Biochemist: The target is the small ribosomal subunit protein bS20c of flowering plants: MRVIERPTRRSVVCEAAPNKKPDSAAKRARQAEKRRIYHKAHKSEIKTRMKKVMEALDVLKKKSDAQAEEILPIEKLIAEAYSTIDKAVKVRTLHRNTGAHRKSRLARRKKAVEIHHGWYTPAASDITT

The starting design is a 77-residue minibinder: GEEEEEEEEALIDRLVDMILALADAIAEEARRRGMSAEALRRKLTREIRELLGSPELYDKMADTIEDIIDDTLDEYQ

A model of the two together, with the target as the first chain:
């Protein structure tokens, strides 16, 4: 004899007791609101960290006497943004493919600044000894 | 059960990749045409709805779609 694997249906909404019933709908609404606020704050943190990276890259791009080692502090900002994005993906605040797309955007913007200053030369074929 | 959840998750992953690619293509064309950011947002929303073909699927993915559209508009300038 085989036992049905699926749980039996439940009748949780039959009728309310006239005197008193726990306000479970209000509790569920409060918990849903807490989750919404958490996810929204996490997304806002990611945007703030990404904006910080973009602003730092823009300042560095516009600096005519920039030295290559000035990219290193910005690389630290990018690593912090990556960590925040990875955490958001882990807790399902952000879809993993959207997270990957944001990381790619940061990497592209950094590469563009390095190319702008000549610190990175993707087509360079002349290797000096 | 578990197999159905894995299949649905894989479908959602593929849809997100398609939406990301579609949004990038639409933004590239919008830049060539000189579209306003407002017009681009409307076009992104319409095209993504057409891609999904299901209001229920769109609503299920609404948070992710909003994130993609916002990212696309932020990059558009």
């Amino acid at each position: 004899m085989r036992v049905i694997e699926r749980p039996t249906r439940r009748s949780v909404v039959c009728e309310a007791a006239p005197n008193k019933k726990p306000d479970s709908a209000a509790k569920r609404a409060r918990q849903a609101e807490k989750r919404r606020i958490y996810h929204k704050a996490h997304k806002s943190e990611i945007k703030t960290r990404m904006k910080k990276v973009m602003e730092a890259l823009d300042v560095l791009k516009k600096k005519s006497d920039a030295q290559a080692e000035e990219i290193l502090p910005i690389e630290k900002l990018i690593a912090e943004a990556y960590s925040t994005i990875d955490k958001a993906v882990k807790v399902r605040t952000l879809h993993r493919n959207t997270g990957a797309h944001r990381k790619s955007r940061l990497a592209r913007r950094k590469k563009a600044v390095e190319i702008h200053h000549g610190w990175y030369t993707p087509a360079a074929s002349d290797i000096t000894t | 059960g578990e197999e159905e959840e894995e299949e649905e998750e894989a479908l959602i992953d593929r849809l997100v990749d398609m939406i990301l690619a579609l949004a990038d293509a639409i933004a590239e064309e919008a830049r060539r045409r000189g579209m306003s950011a407002e017009a681009l947002r409307r076009k992104l929303t319409r095209e993504i709805r057409e891609l999904l073909g299901s209001p229920e699927l769109y609503d299920k993915m609404a948070d992710t779609i909003e994130d993609i559209i916002d990212d696309t508009l932020d990059e558009y300038q």

How does it sit?

Structural biologist: Its first and third helices lie against a basic, mostly helical surface. On the binder's helix 1, Asp13, Val16, Asp17, Leu20 and Asp24 meet the target between His95 and His101. On helix 3, Asp67, Asp71 and Glu75 form salt bridges with the target's Lys43, Arg102 and Arg108, respectively. All structures and binding outcomes here are computational estimates, and none has been measured.

Biochemist: The first trial puts asparagine in place of Asp17, aspartate in place of Thr64 and glutamate in place of Asp74. What happens?

Structural biologist: Asp17 hydrogen-bonds to the target's Asn97, Thr64 grazes its His95 and Thr98, and Asp74 grazes its Lys47 and Arg105. The combination is expected to help and becomes the working design. Asn17 keeps the hydrogen bond and adds packing against Asn97, while the other two make only glancing contacts. No single mutation can take the credit.

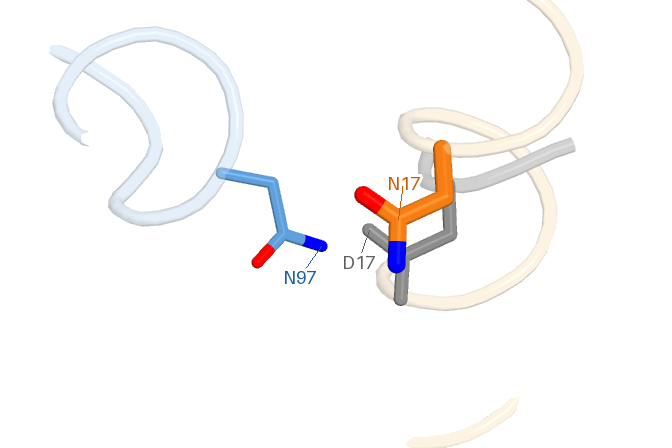
Asparagine in place of Asp17 beside target Asn97, with the old side chain gray, the new one orange and target residues blue. Here and below, any dashes link polar atoms that lie close in one sampled model; the description keeps to bonds found in a majority of the models.

Biochemist: What about phenylalanine in place of Asp67, which packs and pairs with the target's Lys43?

Structural biologist: That is expected to hurt badly, and no reliable binding pose emerges. A bulky ring with no polar group probably suits this spot beside a lysine poorly.

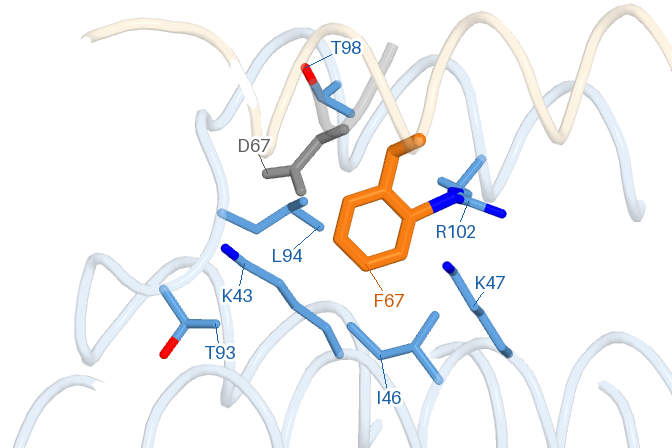
Phenylalanine in place of Asp67, with target residues including Lys43, Thr93 and Leu94.

Biochemist: And alanine in place of Asp13, isoleucine in place of Leu20, tyrosine in place of Asp70 and asparagine in place of Glu75?

Structural biologist: On the target, Asp13 holds His95, Arg96 and Asn97, Leu20 packs against Asn97 and His101, Asp70 pairs with Lys47, and Glu75 rests on Arg105. The set is expected to hurt greatly, leaving the placement uncertain. Stripping several acids from a basic interface may be responsible.

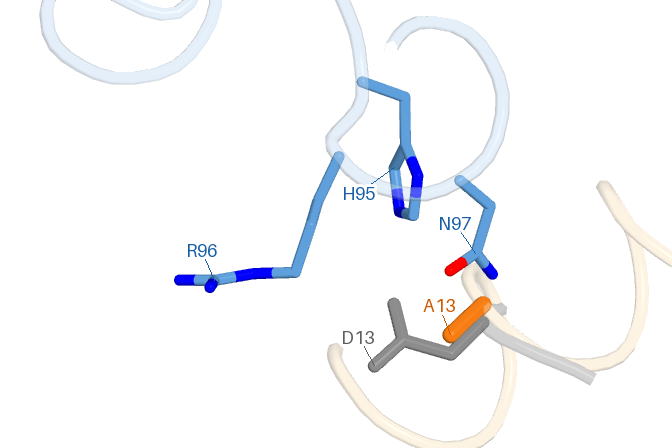
Alanine in place of Asp13, with target His95, Arg96 and Asn97.

Biochemist: Suppose we have asparagine in place of Asp67, the partner of target Lys43?

Structural biologist: This is expected to help, and the working design takes it on. Asn67 hydrogen-bonds to the target's Lys43 and Thr93 backbone and packs against its Leu94. The binder's Asp71 gains a hydrogen bond to target His101 and Glu74 a salt bridge to target Arg102, though Asp70 loses Lys47. An amide can donate hydrogen bonds as well as accept them, which likely fits here better than a charge.

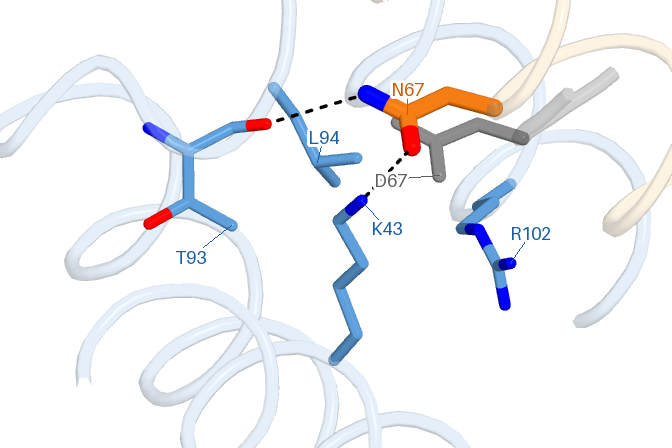
Asparagine in place of Asp67, with target Lys43, Thr93, Leu94 and Arg102.

Biochemist: How does histidine in place of Leu20 fare?

Structural biologist: Leu20 lies against the target's Asn97 and His101, and the swap is expected to hurt considerably. His20 still touches His101, but trades Asn97 for packing and a hydrogen bond with target Thr98. Leucine's nonpolar shape seems to matter more than that bond.

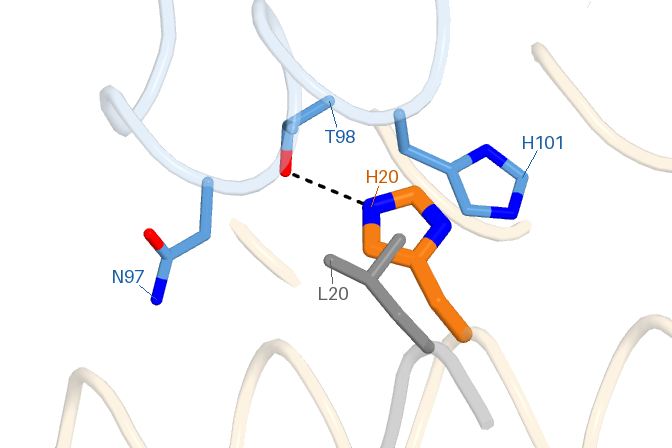
Histidine in place of Leu20, with target Asn97, Thr98 and His101.

Biochemist: And asparagine in place of Asp64, which just brushes the target's His95?

Structural biologist: It is expected to make little difference, so Asp64 stays. The asparagine brushes His95 too, suggesting that charge matters little here.

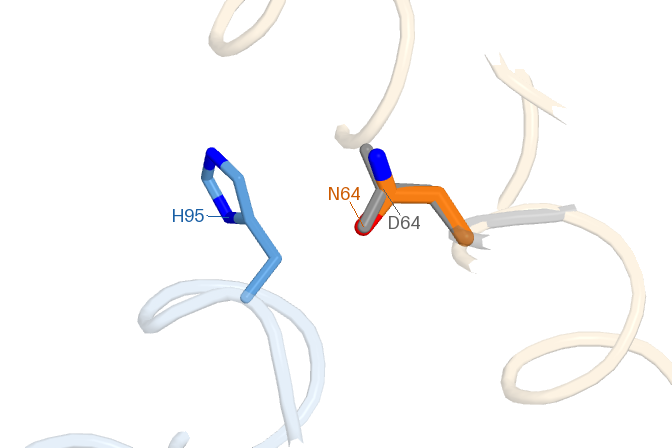
Asparagine in place of Asp64, with target His95.

Biochemist: What does glutamine in place of Asp24 do?

Structural biologist: Asp24 hydrogen-bonds to the target's His101. Replacing it is expected to hurt a great deal. Gln24 hardly reaches that histidine, and the binder also loses Asn17's packing, Asn67's backbone hydrogen bond and Asp71's bond to His101. The short acid may steady both helices against the target.

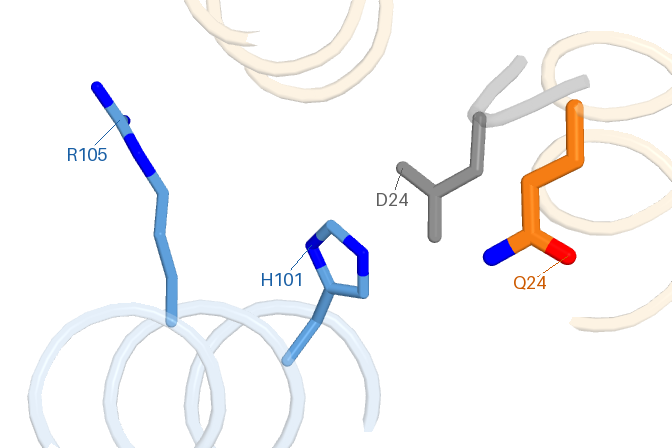
Glutamine in place of Asp24, with target His101 and Arg105.

Biochemist: Consider leucine in place of Ile12, histidine in place of Asp13, leucine in place of Asn67 and tyrosine in place of Glu75.

Structural biologist: Ile12 skims the target's His95, Asp13 grips His95 through Asn97, Asn67 links Lys43 to the Thr93 loop, and Glu75 meets Arg105 and Arg109. Together the mutations are expected to hurt severely. No dependable pose remains, plausibly because several polar anchors go at once.

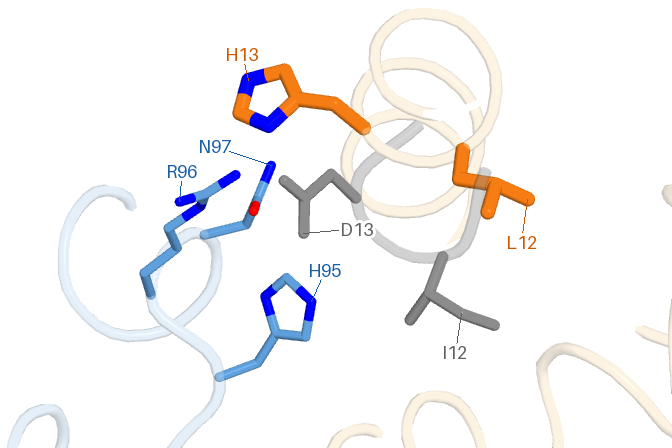
Histidine in place of Asp13 and leucine in place of Ile12, with target His95, Arg96 and Asn97.

Biochemist: What of tyrosine in place of Glu4, threonine in place of Asp64 and aspartate in place of Asn67?

Structural biologist: Glu4 has no lasting contact, Asp64 skims target His95, and Asn67 holds the target's Lys43, Thr93 and Leu94. This trial is expected to hurt substantially. Tyr4 and Thr64 contribute little contact, and Asp67 meets only Lys43. The binder's Asp71 loses target His101 and Arg105, and Glu74 loses target Arg102. Undoing the helpful mutation at 67 is the likeliest cause, though it isn't isolated here.

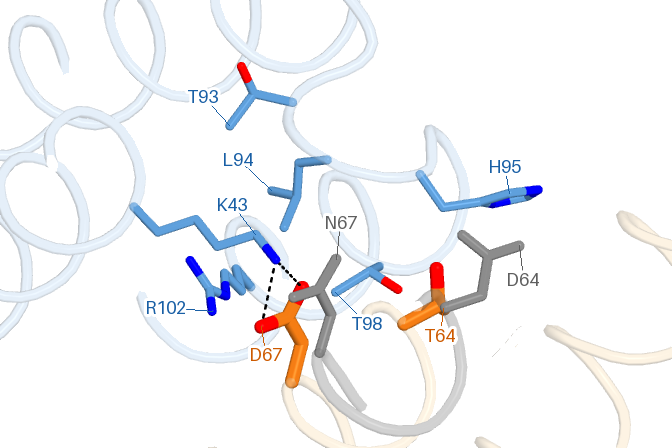
Aspartate in place of Asn67 and threonine in place of Asp64, with target residues including Lys43, Thr93 and His95.

Biochemist: And glutamate in place of Asp13, alone?

Structural biologist: Asp13 hydrogen-bonds to the target's His95 and Asn97 and pairs with its Arg96. Expect this one to hurt heavily. Glu13 keeps the salt bridge and packing on His95, but the hydrogen bonds disappear. The extra methylene probably spoils the close fit, despite the unchanged charge.

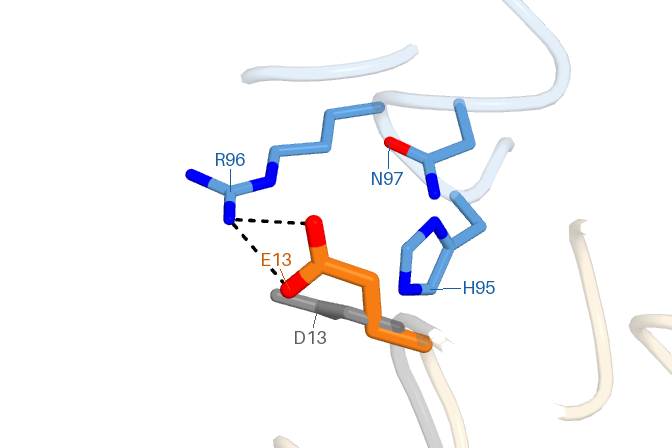
Glutamate in place of Asp13, with target His95, Arg96 and Asn97.

Biochemist: Now histidine in place of Glu2, tyrosine in place of Glu4, serine in place of Asp13 and phenylalanine in place of Asp63?

Structural biologist: Of these, only Asp13 has steady contacts, with the target's His95 through Asn97. The group is expected to help and is carried into the working design. Ser13 hydrogen-bonds to target Arg96 and keeps the backbone-mediated bond with Asn97. Phe63 packs against the target's His39 and Thr93, His2 grazes its Arg92, and Tyr4 stays free. The binder's Gly1 and Glu3 also engage His39 and Arg92, respectively. A broader interface may explain the gain, but the contributions can't be separated.

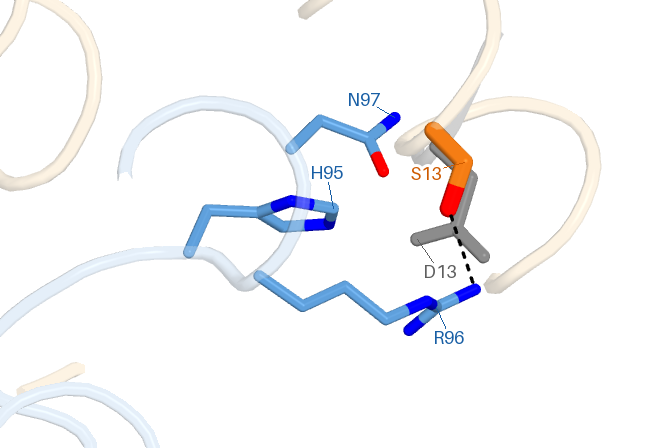
Serine in place of Asp13, with target His95, Arg96 and Asn97.

Biochemist: What follows from phenylalanine in place of Leu20, tryptophan in place of Phe63 and glutamine in place of Glu75?

Structural biologist: On the target, Leu20 covers Asn97 and His101, Phe63 covers His39 and Thr93, and Glu75 pairs with Arg105 and Arg109. These mutations are expected to hurt. Phe20 moves from Asn97 toward Thr98, Trp63 reaches His39, Lys43 and the Thr93 backbone, and Gln75 merely packs on Arg105. The lost salt bridges or the bulk at 20 could outweigh the new contacts.

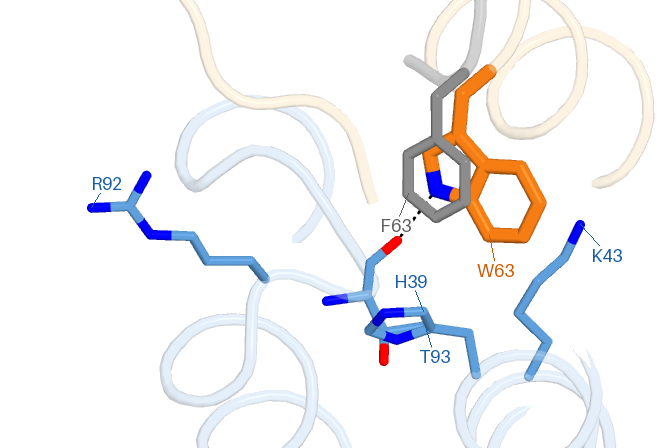
Tryptophan in place of Phe63, with target His39, Lys43, Arg92 and Thr93.

Biochemist: How about glutamate in place of Gly1, glutamine in place of Glu9, asparagine in place of Ser13 and histidine in place of Leu20?

Structural biologist: Gly1's backbone bonds to the target's His39 and Arg92, Glu9 and Ser13 hold its Arg96, and Leu20 rests on its Asn97 and His101. The set is expected to hurt sharply, with no trustworthy pose. His20 is a suspect, given its earlier result alone, but the others may contribute.

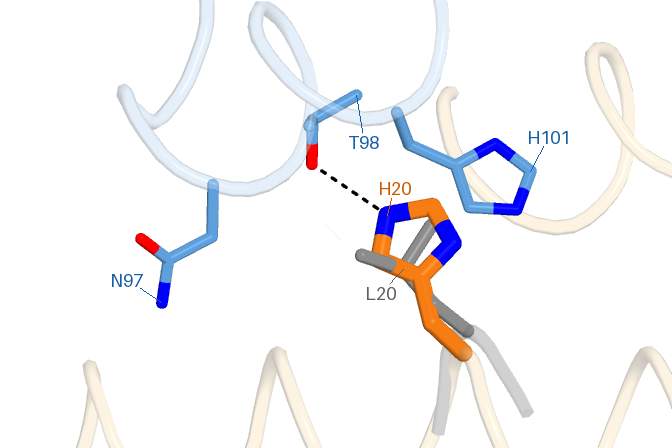
Histidine in place of Leu20, with target Asn97, Thr98 and His101.

Biochemist: And aspartate in place of Glu74, which packs on the target's Lys47 and pairs with its Arg102?

Structural biologist: It is expected to hurt markedly. The binder shifts, bringing Asp74 to the target's Lys43, Leu94, His95 and Thr98. Meanwhile Ser13, Phe63 and Asp71 lose contacts with target Arg96, Thr93 and His101, respectively. Glutamate's reach probably helps keep this design in register.

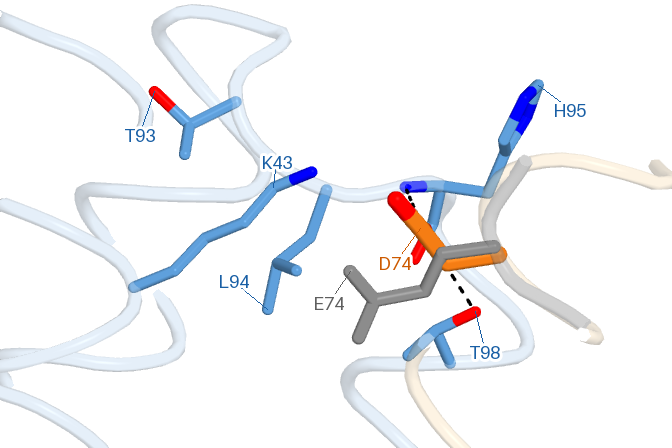
Aspartate in place of Glu74, with the old binder laid onto the new pose near target Lys43, Leu94, His95 and Thr98.

Biochemist: Take valine in place of Gly1, histidine in place of Asn67 and glutamate in place of Asp71.

Structural biologist: Gly1 bonds to the target's His39 and Arg92, Asn67 to its Lys43 and Thr93, and Asp71 to its His101, Arg102 and Arg105. The trio is expected to hurt strongly. Val1 lets go, His67 loses the hydrogen bond to Lys43, and Glu71 loses the salt bridge to Arg102. New salt bridges elsewhere apparently don't compensate, though the blame can't be assigned.

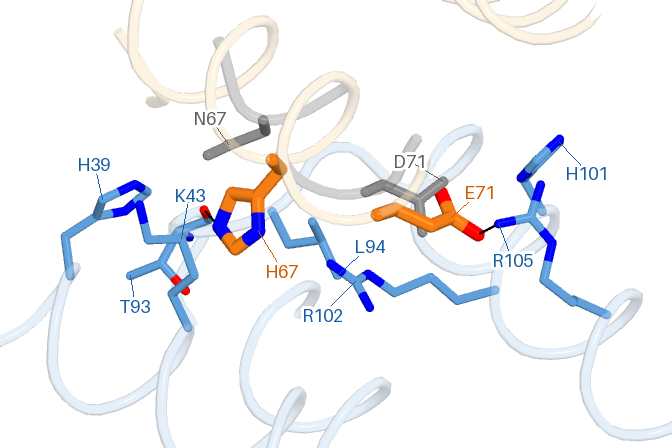
Histidine in place of Asn67 and glutamate in place of Asp71, with target residues including Lys43, Thr93, His101 and Arg102.

Biochemist: What about valine in place of Ala37, on helix 2, with no steady target contact?

Structural biologist: That is expected to hurt a lot. Val37 makes no steady contact either, yet the pose changes. The contacts don't explain it, though a branched side chain might disturb the binder's own helix.

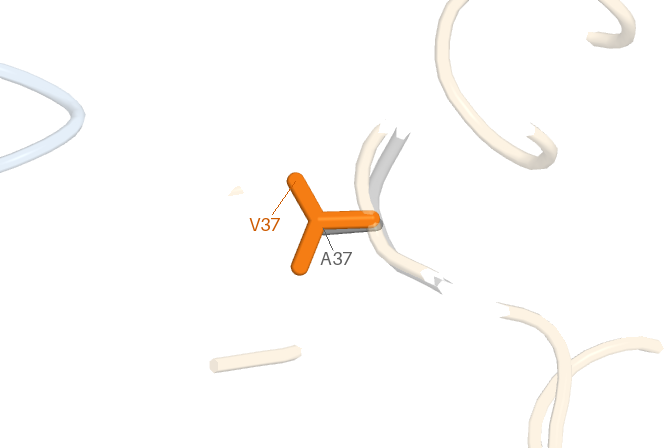
Valine in place of Ala37, with the old binder laid onto the new pose and no target residue near enough to draw.

Biochemist: Which design comes out best?

Structural biologist: The working design from the eleventh trial, which is predicted to bind far better than the start, with a confidently modelled interface. It carries His2, Tyr4, Ser13, Asn17, Phe63, Asp64, Asn67 and Glu74: GHEYEEEEEALISRLVNMILALADAIAEEARRRGMSAEALRRKLTREIRELLGSPELYDKMAFDIENIIDDTLEEYQ

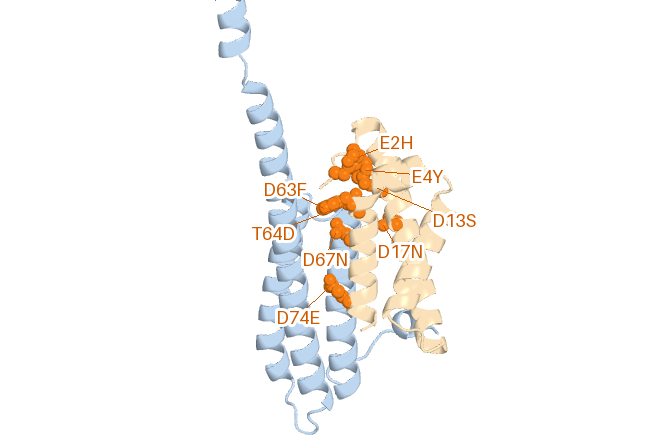
The final complex, with the target pale blue, the binder pale orange and side chains that differ from the start as orange spheres.

Biochemist: So what does this target want from a binder?

Structural biologist: On helix 1, the predictions favor a short polar residue at 13 for the target's Arg96 and Asn97, leucine at 20 and aspartate at 24 against its His101. On helix 3, they favor asparagine at 67 between the target's Lys43 and Thr93 loop, and glutamate at 74 reaching its Arg102. The binder's Asp71 and Glu75 complement the target's arginines, while Asn17, Phe63 and the N-terminal contacts extend the interface, though none of these is tested alone.

The predictions argue against glutamate at 13, histidine at 20, glutamine at 24, phenylalanine at 67, aspartate at 74 and, away from the interface, valine at 37. Even on this basic surface, they favor the right side-chain length and hydrogen-bond geometry over negative charge alone.